Editing an antibody Fv against a DUF1844 protein

The target was a DUF1844 domain-containing protein from Rhodopirellula bahusiensis: MEQIEEMGSKITTAFASGKPNDAHGELHEIGHLIECLPELAKKADLSSEQQDTVSEATEALMNAFGELDNTLHGGEEVDVDIVFEKISTQLKTLQPML

The starting binder was this Fv: VH: EVQLLESGGGVVQPGGSLRLSCAASGFTMLLLIMNWVRQAPGRGLEWVSAIGYNGDDTYYADSVKGRFTISRDNSKNTLYLQMNSLRAEDTAVYYCAKFRTKAGGRFKNTDSQYWGQGTLVTVSS VL: DIVMTQSPLSLPVTPGEPASISCRSSQSLLHSNGNTYLDWYLQKPGQSPQLLIYLVSNRASGVPDRFSGSGSGTDFTLKISRVEAEDVGVYYCMQSLEYPYTFGQGTRLEIK

Structure prediction before any mutation:
């Protein structure tokens, strides 16, 4: 979780400065960290219900960061504030669990 | 419904201290830049300070540098302003605010901007 | 610091008439990302500021189309095509290009 939050901070800072391209490397790498969360939840002996929560939050995070990365590569335009609120919500959900 | 609610204002003597709080509800401030803006009675708006994600990046107007400290507690969804060495010219209504993310390029911005109702700080003998 | 200068500072207007407020910045507000970071706010009596126009010319949600913004570089204008009683208050331009963010002095719009 700490590495994901650090990369999230770098991504947010780049967008807040009006320079989203500065976060291109972080957007590419953060997906690899997020994909590890369901396995980490199993190793932490979370309940089946908690593991479902981690899996749902992981999918939501992958989709949200994917939207940002897709827009940088010429894809569909997204609303940055809406996407960041989605990311913040999921990170807040995950933080006490992992 | 989004709300920002400031508290902690009051009357204090010159050289005194106050700590302002701003509680956010209806949105999560974790990845957002938060700001303090003030308005002296009968005067215009003045940006005071901003704080980035996890509090690592802080910014201040020259008029408050070294005296004011902005901070946040993301687990409580709350923004703070510690005001030390207060002066008469610091007398103002203090607002907390979330401004639009700057972004740029192919990214859209909504007009997502939030202001609190303000809290009055009076510095007088 | 970027200095923002508004004129006029006081604007008495007859209801139904147009109004125009000028804002000038001490340096260009154009960002390398192509956006110009000039916003307009209205503070009605006894209220917090509310966003009217962002990025020079975009109306915020719920803002009537009688409000319009224009300009580029360092010279910006807010226009109200037909002033109504609820438009009374103080209008501010603000730059958000760089810290410290700065406001104009404010233009007080009053009904004659």
């Amino acid at each position: 979780m700490e590495q994901i939050e650090e990369m999230g901070s770098k991504i947010t800072t780049a967008f807040a400065s009006g320079k989203p391209n500065d976060a291109h490397g972080e957007l590419h790498e953060i997906g690899h960290l997020i994909e590890c969360l369901p396995e980490l939840a199993k190793k932490a002996d979370l309940s089946s219900e908690q593991q479902d929560t981690v899996s749902e939050a992981t999918e939501a995070l992958m989709n949200a960061f994917g939207e940002l990365d897709n827009t940088l590569h010429g894809g569909e335009e997204v609303d940055v504030d809406i996407v960041f609120e989605k990311i913040s919500t999921q990170l807040k959900t995950l933080q006490p669990m992992l | 419904e989004v709300q920002l609610l400031e508290s902690g204002g009051g009357v204090v003597q010159p050289g005194g201290s106050l700590r302002l709080s701003c509680a956010a509800s209806g949105f999560t401030m974790l990845l957002l830049i938060m700001n303090w803006v003030r308005q002296a009675p009968g005067r215009g708006l003045e940006w005071v300070s901003a704080i980035g994600y996890n509090g690592d990046d802080t910014y201040y107007a020259d008029s408050v540098k070294g005296r004011f400290t902005i901070s946040r507690d993301n687990s409580k969804n709350t923004l703070y302003l510690q005001m030390n060495s207060l002066r008469a010219e610091d007398t103002a209504v203090y607002y907390c605010a979330k401004f639009r993310t700057k972004a740029g390029g192919r990214f859209k911005n909504t007009d997502s901007q939030y202001w609190g109702q303000g809290t009055l700080v009076t510095v007088s003998s | 610091d970027i200095v923002m200068t508004q004129s006029p500072l006081s604007l008495p207007v007859t209801p139904g008439e147009p109004a125009s407020i000028s804002c000038r910045s001490s340096q260009s507000l154009l960002h390398s990302n192509g956006n110009t970071y000039l916003d307009w706010y209205l503070q009605k009596p006894g209220q917090s500021p509310q966003l009217l126009i962002y990025l020079v010319s975009n109306r915020a949600s719920g803002v009537p189309d009688r409000f319009s913004g224009s300009g580029s570089g360092t010279d910006f204008t807010l226009k109200i095509s037909r002033v109504e009683a609820e438009d009374v208050g103080v209008y501010y331009c603000m730059q958000s290009l760089e810290y410290p963010y700065t406001f104009g002095q404010g233009t007080r719009l009053e009904i004659k």

Binder residues are marked HC (heavy chain) or LC (light chain) and numbered sequentially along each chain; unmarked residues are the target's. The site was largely helical. CDR-H1 lay against the helix carrying Ser88, CDR-H2 near Glu5 and Ser9, and CDR-L1 by the Gly18 loop, while CDR-H3 reached from Phe15 to the stretch between Leu68 and Asp81. Nothing was measured: all structures and binding effects here are computational predictions.

1. The first mutant changed HC alanine 103 to methionine and HC lysine 108 to leucine, both in CDR-H3. The alanine had touched Val80 and made a main-chain hydrogen bond with Phe15; the lysine had lain along Glu77 and Val78, pairing backbones with Val78 and Val80. Given both edits, the binder was predicted to bind far worse, and the start remained the working design. No reliable pose emerged, so neither edit could be singled out.

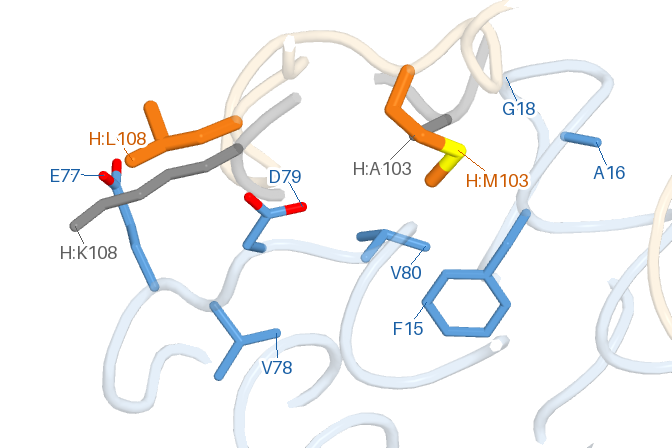
HC alanine 103 to methionine and lysine 108 to leucine near Phe15, Val78 and Val80, with old side chains gray, new ones orange and target residues blue. Only one of the repeated predictions is pictured each time, with dashes for its possible hydrogen bonds; the text counts only contacts that most of the models share.

2. HC threonine 28 to valine altered a CDR-H1 residue resting on Ser88 and Lys92. Relative to the working design, predicted binding improved greatly, and the edit was kept. Valine added Thr89, HC Leu31 gained Thr12 and Phe84, and HC Tyr53 gained Gly8, although CDR-H3 lost hydrogen bonds to Asp79 and Val80. Replacing a hydroxyl with a methyl probably let CDR-H1 settle against the helix at a lower cost in shed water.

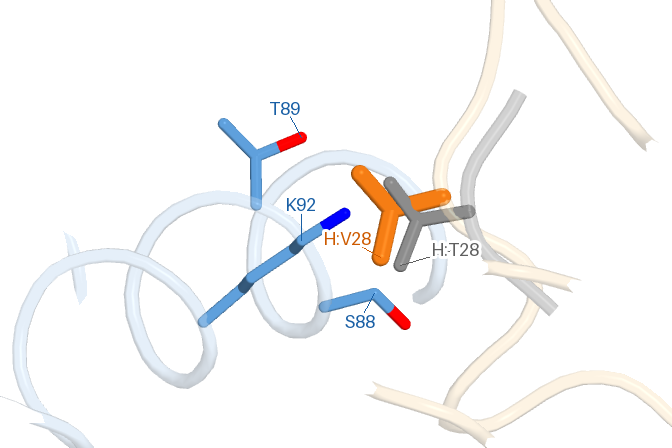
HC threonine 28 to valine, beside Ser88, Thr89 and Lys92.

3. HC arginine 106 to tryptophan came with HC phenylalanine 107 to isoleucine. The arginine had hydrogen-bonded to the backbone of Thr71, Gly74 and Gly75, and the ring had sat among Phe15, Pro20, Leu68, Thr71, Leu72, Val78 and Val80. After these edits, the binder showed a large loss in computed affinity, and they were dropped. It could not be placed with confidence; losing either the polar bonds or the aromatic packing might have been responsible.

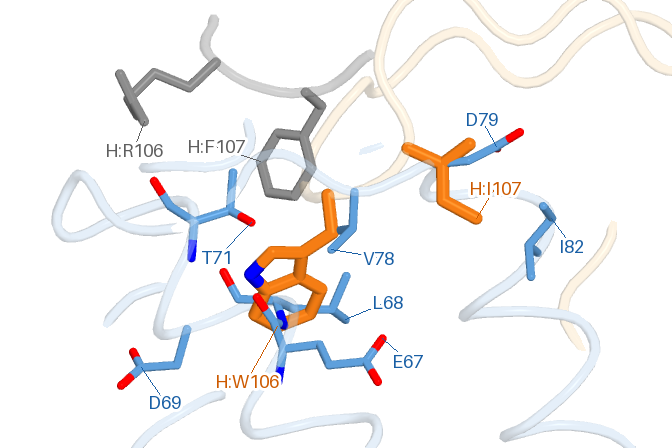
HC arginine 106 to tryptophan and phenylalanine 107 to isoleucine, laid onto the earlier pose near Leu68, Thr71 and Val78.

4. HC alanine 103 to tyrosine changed only the residue next to Phe15 and Val80. The edit was expected to lower affinity sharply and was not kept. The pose was uncertain, but a ring may simply have needed more room than this close approach of backbones allowed.

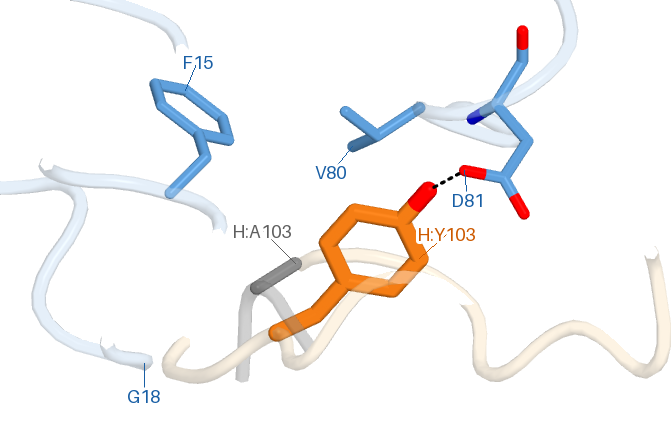
HC alanine 103 to tyrosine, with Phe15, Gly18, Val80 and Asp81.

5. This mutant combined HC leucine 32 to phenylalanine in CDR-H1 with HC tyrosine 53 to serine in CDR-H2. The leucine had touched Glu85, and the tyrosine Glu5, Gly8 and Ser9. Set against the working design, it was a stronger predicted binder, and both edits were carried forward. The new ring spread across Asp81, Phe84 and Glu85, and the serine hydrogen-bonded to Thr12. HC Arg106 gained a salt bridge to Glu77, while HC Val28 lost Thr89. Broader packing, the new polar bonds or both could have helped.

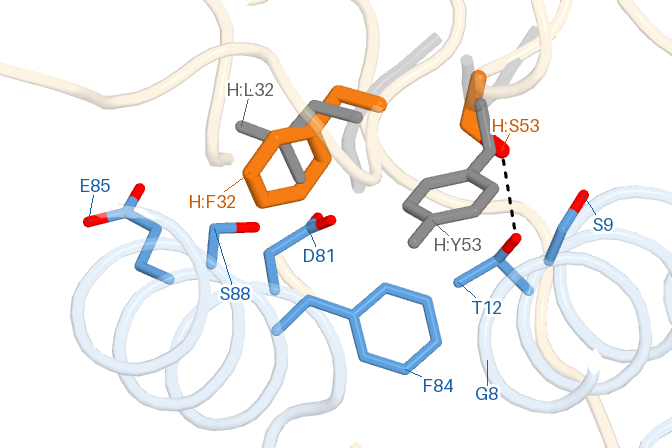
HC leucine 32 to phenylalanine and tyrosine 53 to serine, with Thr12, Asp81, Phe84 and Glu85.

6. HC serine 112 to histidine replaced a CDR-H3 residue that leaned on Asp81. With this edit, the binder was predicted to bind about as well as before, so serine stayed. Histidine reached Ile82 as well as Asp81, but the added contact apparently bought little.

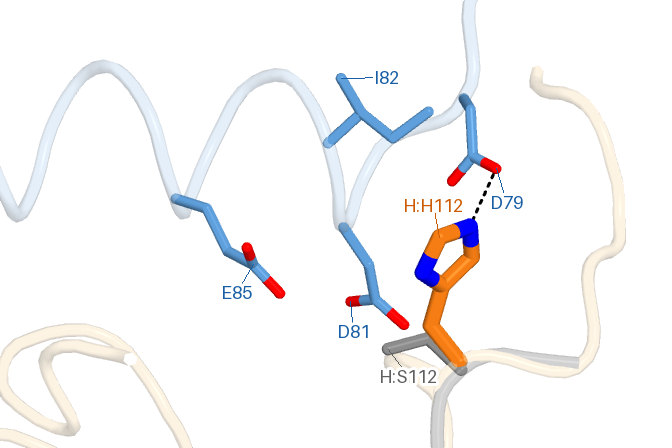
HC serine 112 to histidine, near Asp81, Ile82 and Glu85.

7. HC alanine 103 to tyrosine was tried in the updated working design, where alanine still met Phe15 and Val80. Modelled binding deteriorated severely, and alanine was retained. Tyrosine still touched Val80, but the main-chain bond to Phe15 was gone, as was the bridge from HC Arg106 to Glu77. This suggested that bulk pushed the loop away from its backbone partner.

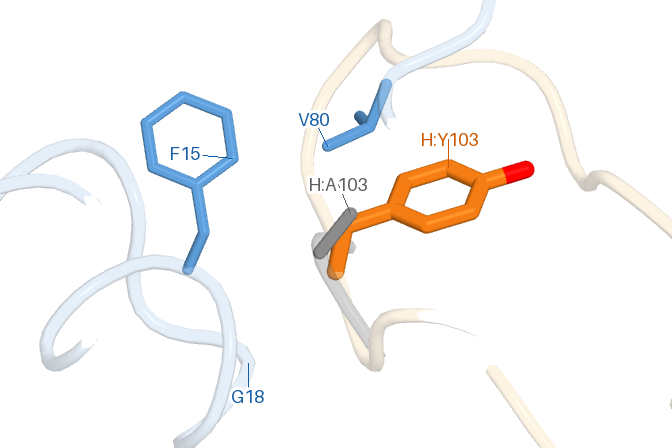
HC alanine 103 to tyrosine, beside Phe15, Gly18 and Val80.

8. HC phenylalanine 32 to glycine took away the ring lying over Asp81, Phe84 and Glu85. Afterwards the binder showed a loss in predicted affinity, and the edit was discarded. Glycine made no lasting contact and the Glu77 salt bridge disappeared, though the HC Val28 backbone gained a bond to Glu85. Lost packing and a floppier loop were both plausible causes.

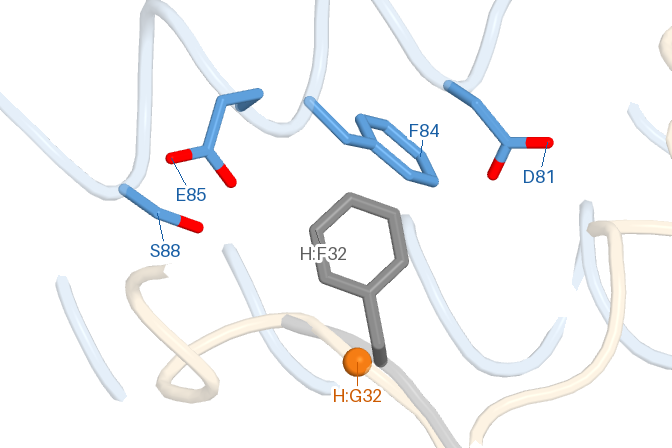
HC phenylalanine 32 to glycine, facing Asp81, Phe84 and Glu85.

9. HC lysine 108 to leucine was paired with HC serine 112 to arginine. The lysine had run along Glu77, Val78 and Asp79, and the serine had touched Asp81. The pair was expected to leave affinity roughly intact and was not adopted. Leucine preserved the lysine's contacts, including the main-chain bond to Val78, which needs no particular side chain. Arginine added Ile82 and a salt bridge to Glu85, and HC Val28 regained Thr89, without net benefit. The apparent tolerance of leucine made methionine the likelier culprit in the first mutant.

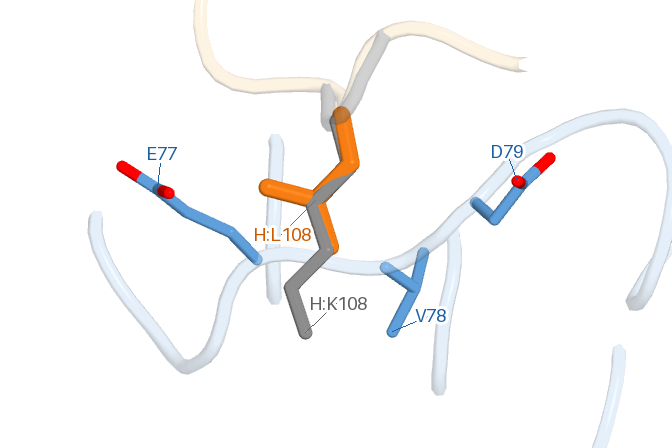
HC lysine 108 to leucine, along Glu77, Val78 and Asp79.

10. HC valine 28 to isoleucine accompanied HC serine 112 to threonine. The valine had rested on Ser88 and Lys92, the serine on Asp81. This mutant was a weaker predicted binder than the working design and was set aside. Isoleucine added Thr89, but threonine only grazed Asp81, and HC Arg106 lost its bonds to Thr71 and Glu77. Either extra methyl might have shifted the fit; the two were not tested apart.

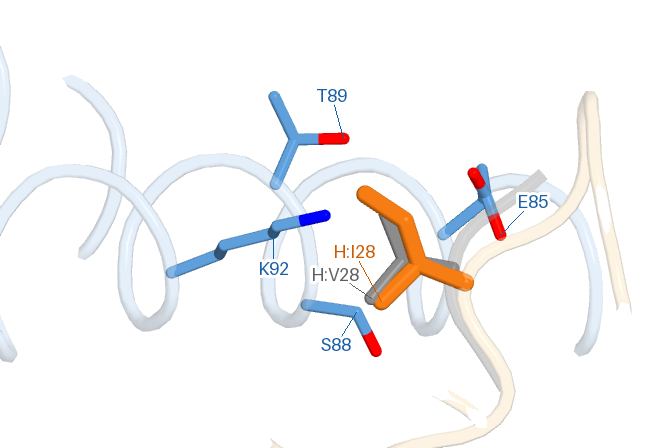
HC valine 28 to isoleucine, near Ser88, Thr89 and Lys92.

11. HC serine 53 to aspartate changed the hydrogen-bond partner of Thr12. Given aspartate, the binder was predicted to bind far worse, so serine remained. There was no trustworthy pose to inspect, but a carboxylate cannot donate a hydrogen bond as a hydroxyl can, and its charge may have been costly to bury against the helix.

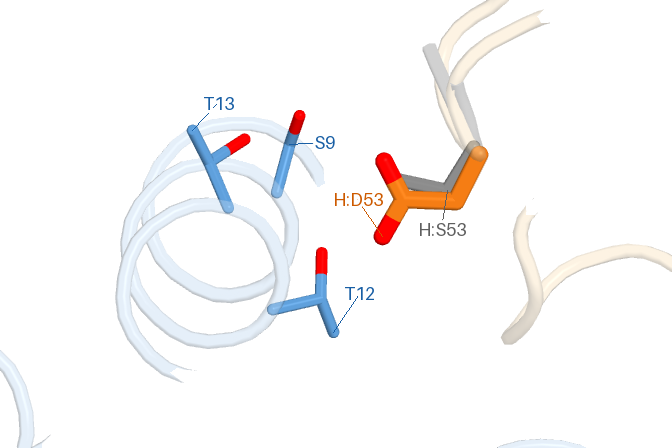
HC serine 53 to aspartate, laid onto the earlier pose beside Ser9, Thr12 and Thr13.

12. HC leucine 31 to phenylalanine altered a CDR-H1 residue that touched Thr12, Phe84, Ile87 and Ser88, with its backbone bonded to Ser88. Relative to the working design, computed binding improved, and the edit was kept. The ring held those contacts and reached Gly8, Phe65 and Leu91, probably filling a largely hydrophobic space between helices more completely. The backbones of HC Val28 and HC Leu30 also bonded to Ser88, and the valine regained Thr89, although HC Leu30 no longer packed against Ser88 and the Glu77 salt bridge was lost.

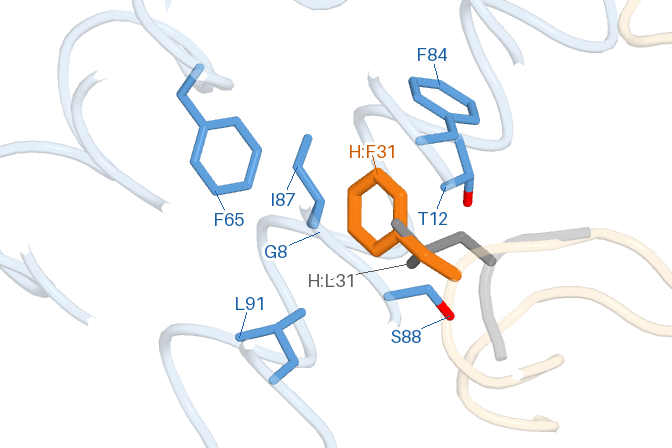
HC leucine 31 to phenylalanine, among Gly8, Thr12, Phe65, Phe84 and Leu91.

13. HC phenylalanine 107 to asparagine replaced the ring in the pocket lined by Phe15, Leu68, Leu72 and their neighbours. After this edit, the binder showed a large drop in predicted affinity, and phenylalanine stayed. No dependable pose was found. A small amide would be a poor filler for so greasy a pocket, and the result hinted that losing the ring had also hurt the third mutant.

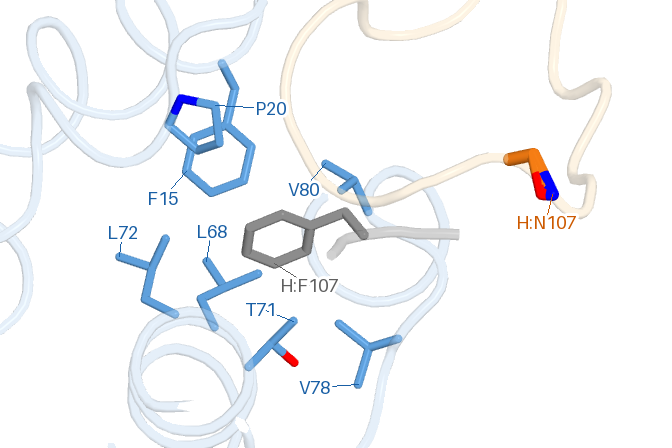
HC phenylalanine 107 to asparagine, laid onto the earlier pose among Phe15, Pro20, Leu68, Leu72 and Val80.

14. HC threonine 101 to alanine changed a CDR-H3 residue that touched Val80 and bonded to Asp81 through both backbone and side chain. The edit was expected to lower affinity greatly and was rejected. Alanine kept the Val80 contact and the backbone bond, but the hydroxyl's bond was gone and HC Phe32 lost touch with Asp81. The aspartate was probably left short of a partner within the interface.

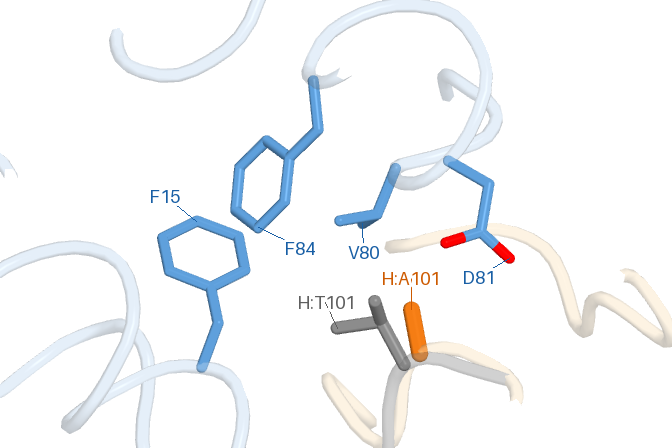
HC threonine 101 to alanine, near Val80, Asp81 and Phe84.

15. HC alanine 103 to tyrosine came up again, with alanine still against Val80 and bonded to Phe15. Set against the working design, the mutant was a far weaker binder in the prediction and was dropped. Its placement was uncertain, but the outcome again fitted a shortage of room.

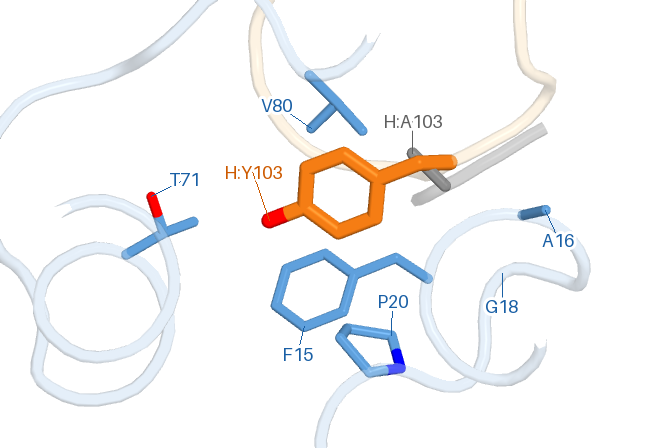
HC alanine 103 to tyrosine, with Phe15, Pro20, Thr71 and Val80.

16. HC serine 53 to tyrosine restored the starting residue where serine had touched and hydrogen-bonded to Thr12. With tyrosine back, the binder was predicted to bind far worse, and serine was retained. The ring touched Gly8, Ser9, Thr12 and Leu91 but lacked the hydrogen bond; HC Asn54 lost its packing against Ser9, and framework HC Ser75 its backbone bond to Lys92. Tyrosine may have propped the surfaces apart or crowded HC Phe31. This supported serine in the present setting, without settling its share of the fifth mutant's gain.

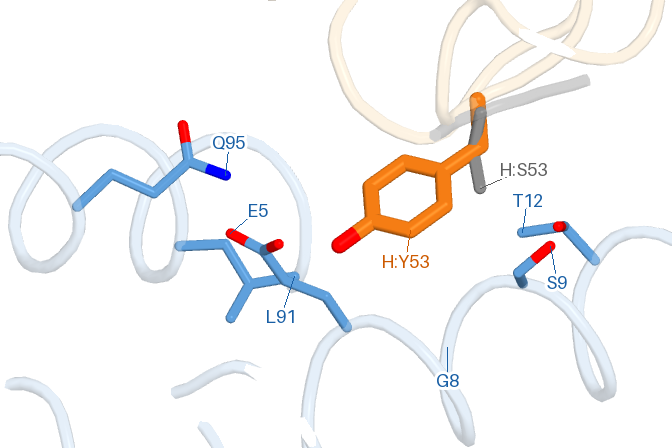
HC serine 53 to tyrosine, near Gly8, Ser9, Thr12 and Leu91.

The best design overall was mutant 12, carrying HC Val28, Phe31, Phe32 and Ser53, with a confidently modelled interface and far better predicted binding than the start: VH: EVQLLESGGGVVQPGGSLRLSCAASGFVMLFFIMNWVRQAPGRGLEWVSAIGSNGDDTYYADSVKGRFTISRDNSKNTLYLQMNSLRAEDTAVYYCAKFRTKAGGRFKNTDSQYWGQGTLVTVSS VL: DIVMTQSPLSLPVTPGEPASISCRSSQSLLHSNGNTYLDWYLQKPGQSPQLLIYLVSNRASGVPDRFSGSGSGTDFTLKISRVEAEDVGVYYCMQSLEYPYTFGQGTRLEIK

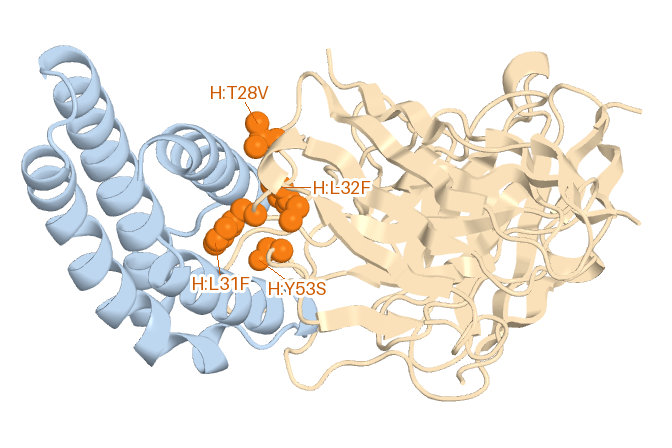
The whole final complex, with the target pale blue, the binder pale orange and side chains that differ from the start as orange spheres.

Along the Ser88 helix, the predictions favored a hydrophobic CDR-H1: valine at HC 28, phenylalanine at HC 31 reaching toward Phe65, and a substantial side chain such as phenylalanine at HC 32. Opposite Thr12, they favored a small, neutral hydroxyl at HC 53 over aspartate or tyrosine.

In CDR-H3, they favored keeping phenylalanine at HC 107 for the hydrophobic pocket, threonine at HC 101 for Asp81, and a small residue at HC 103 so that its backbone could meet Phe15. Removing that ring or hydroxyl, or adding bulk at HC 103, were the changes to avoid. HC Arg106 bonded to the target's backbone but was never tested alone, and the LC contacts went unedited. HC 108 and HC 112 appeared more tolerant, although extra contacts at HC 112, even a salt bridge, brought no predicted gain.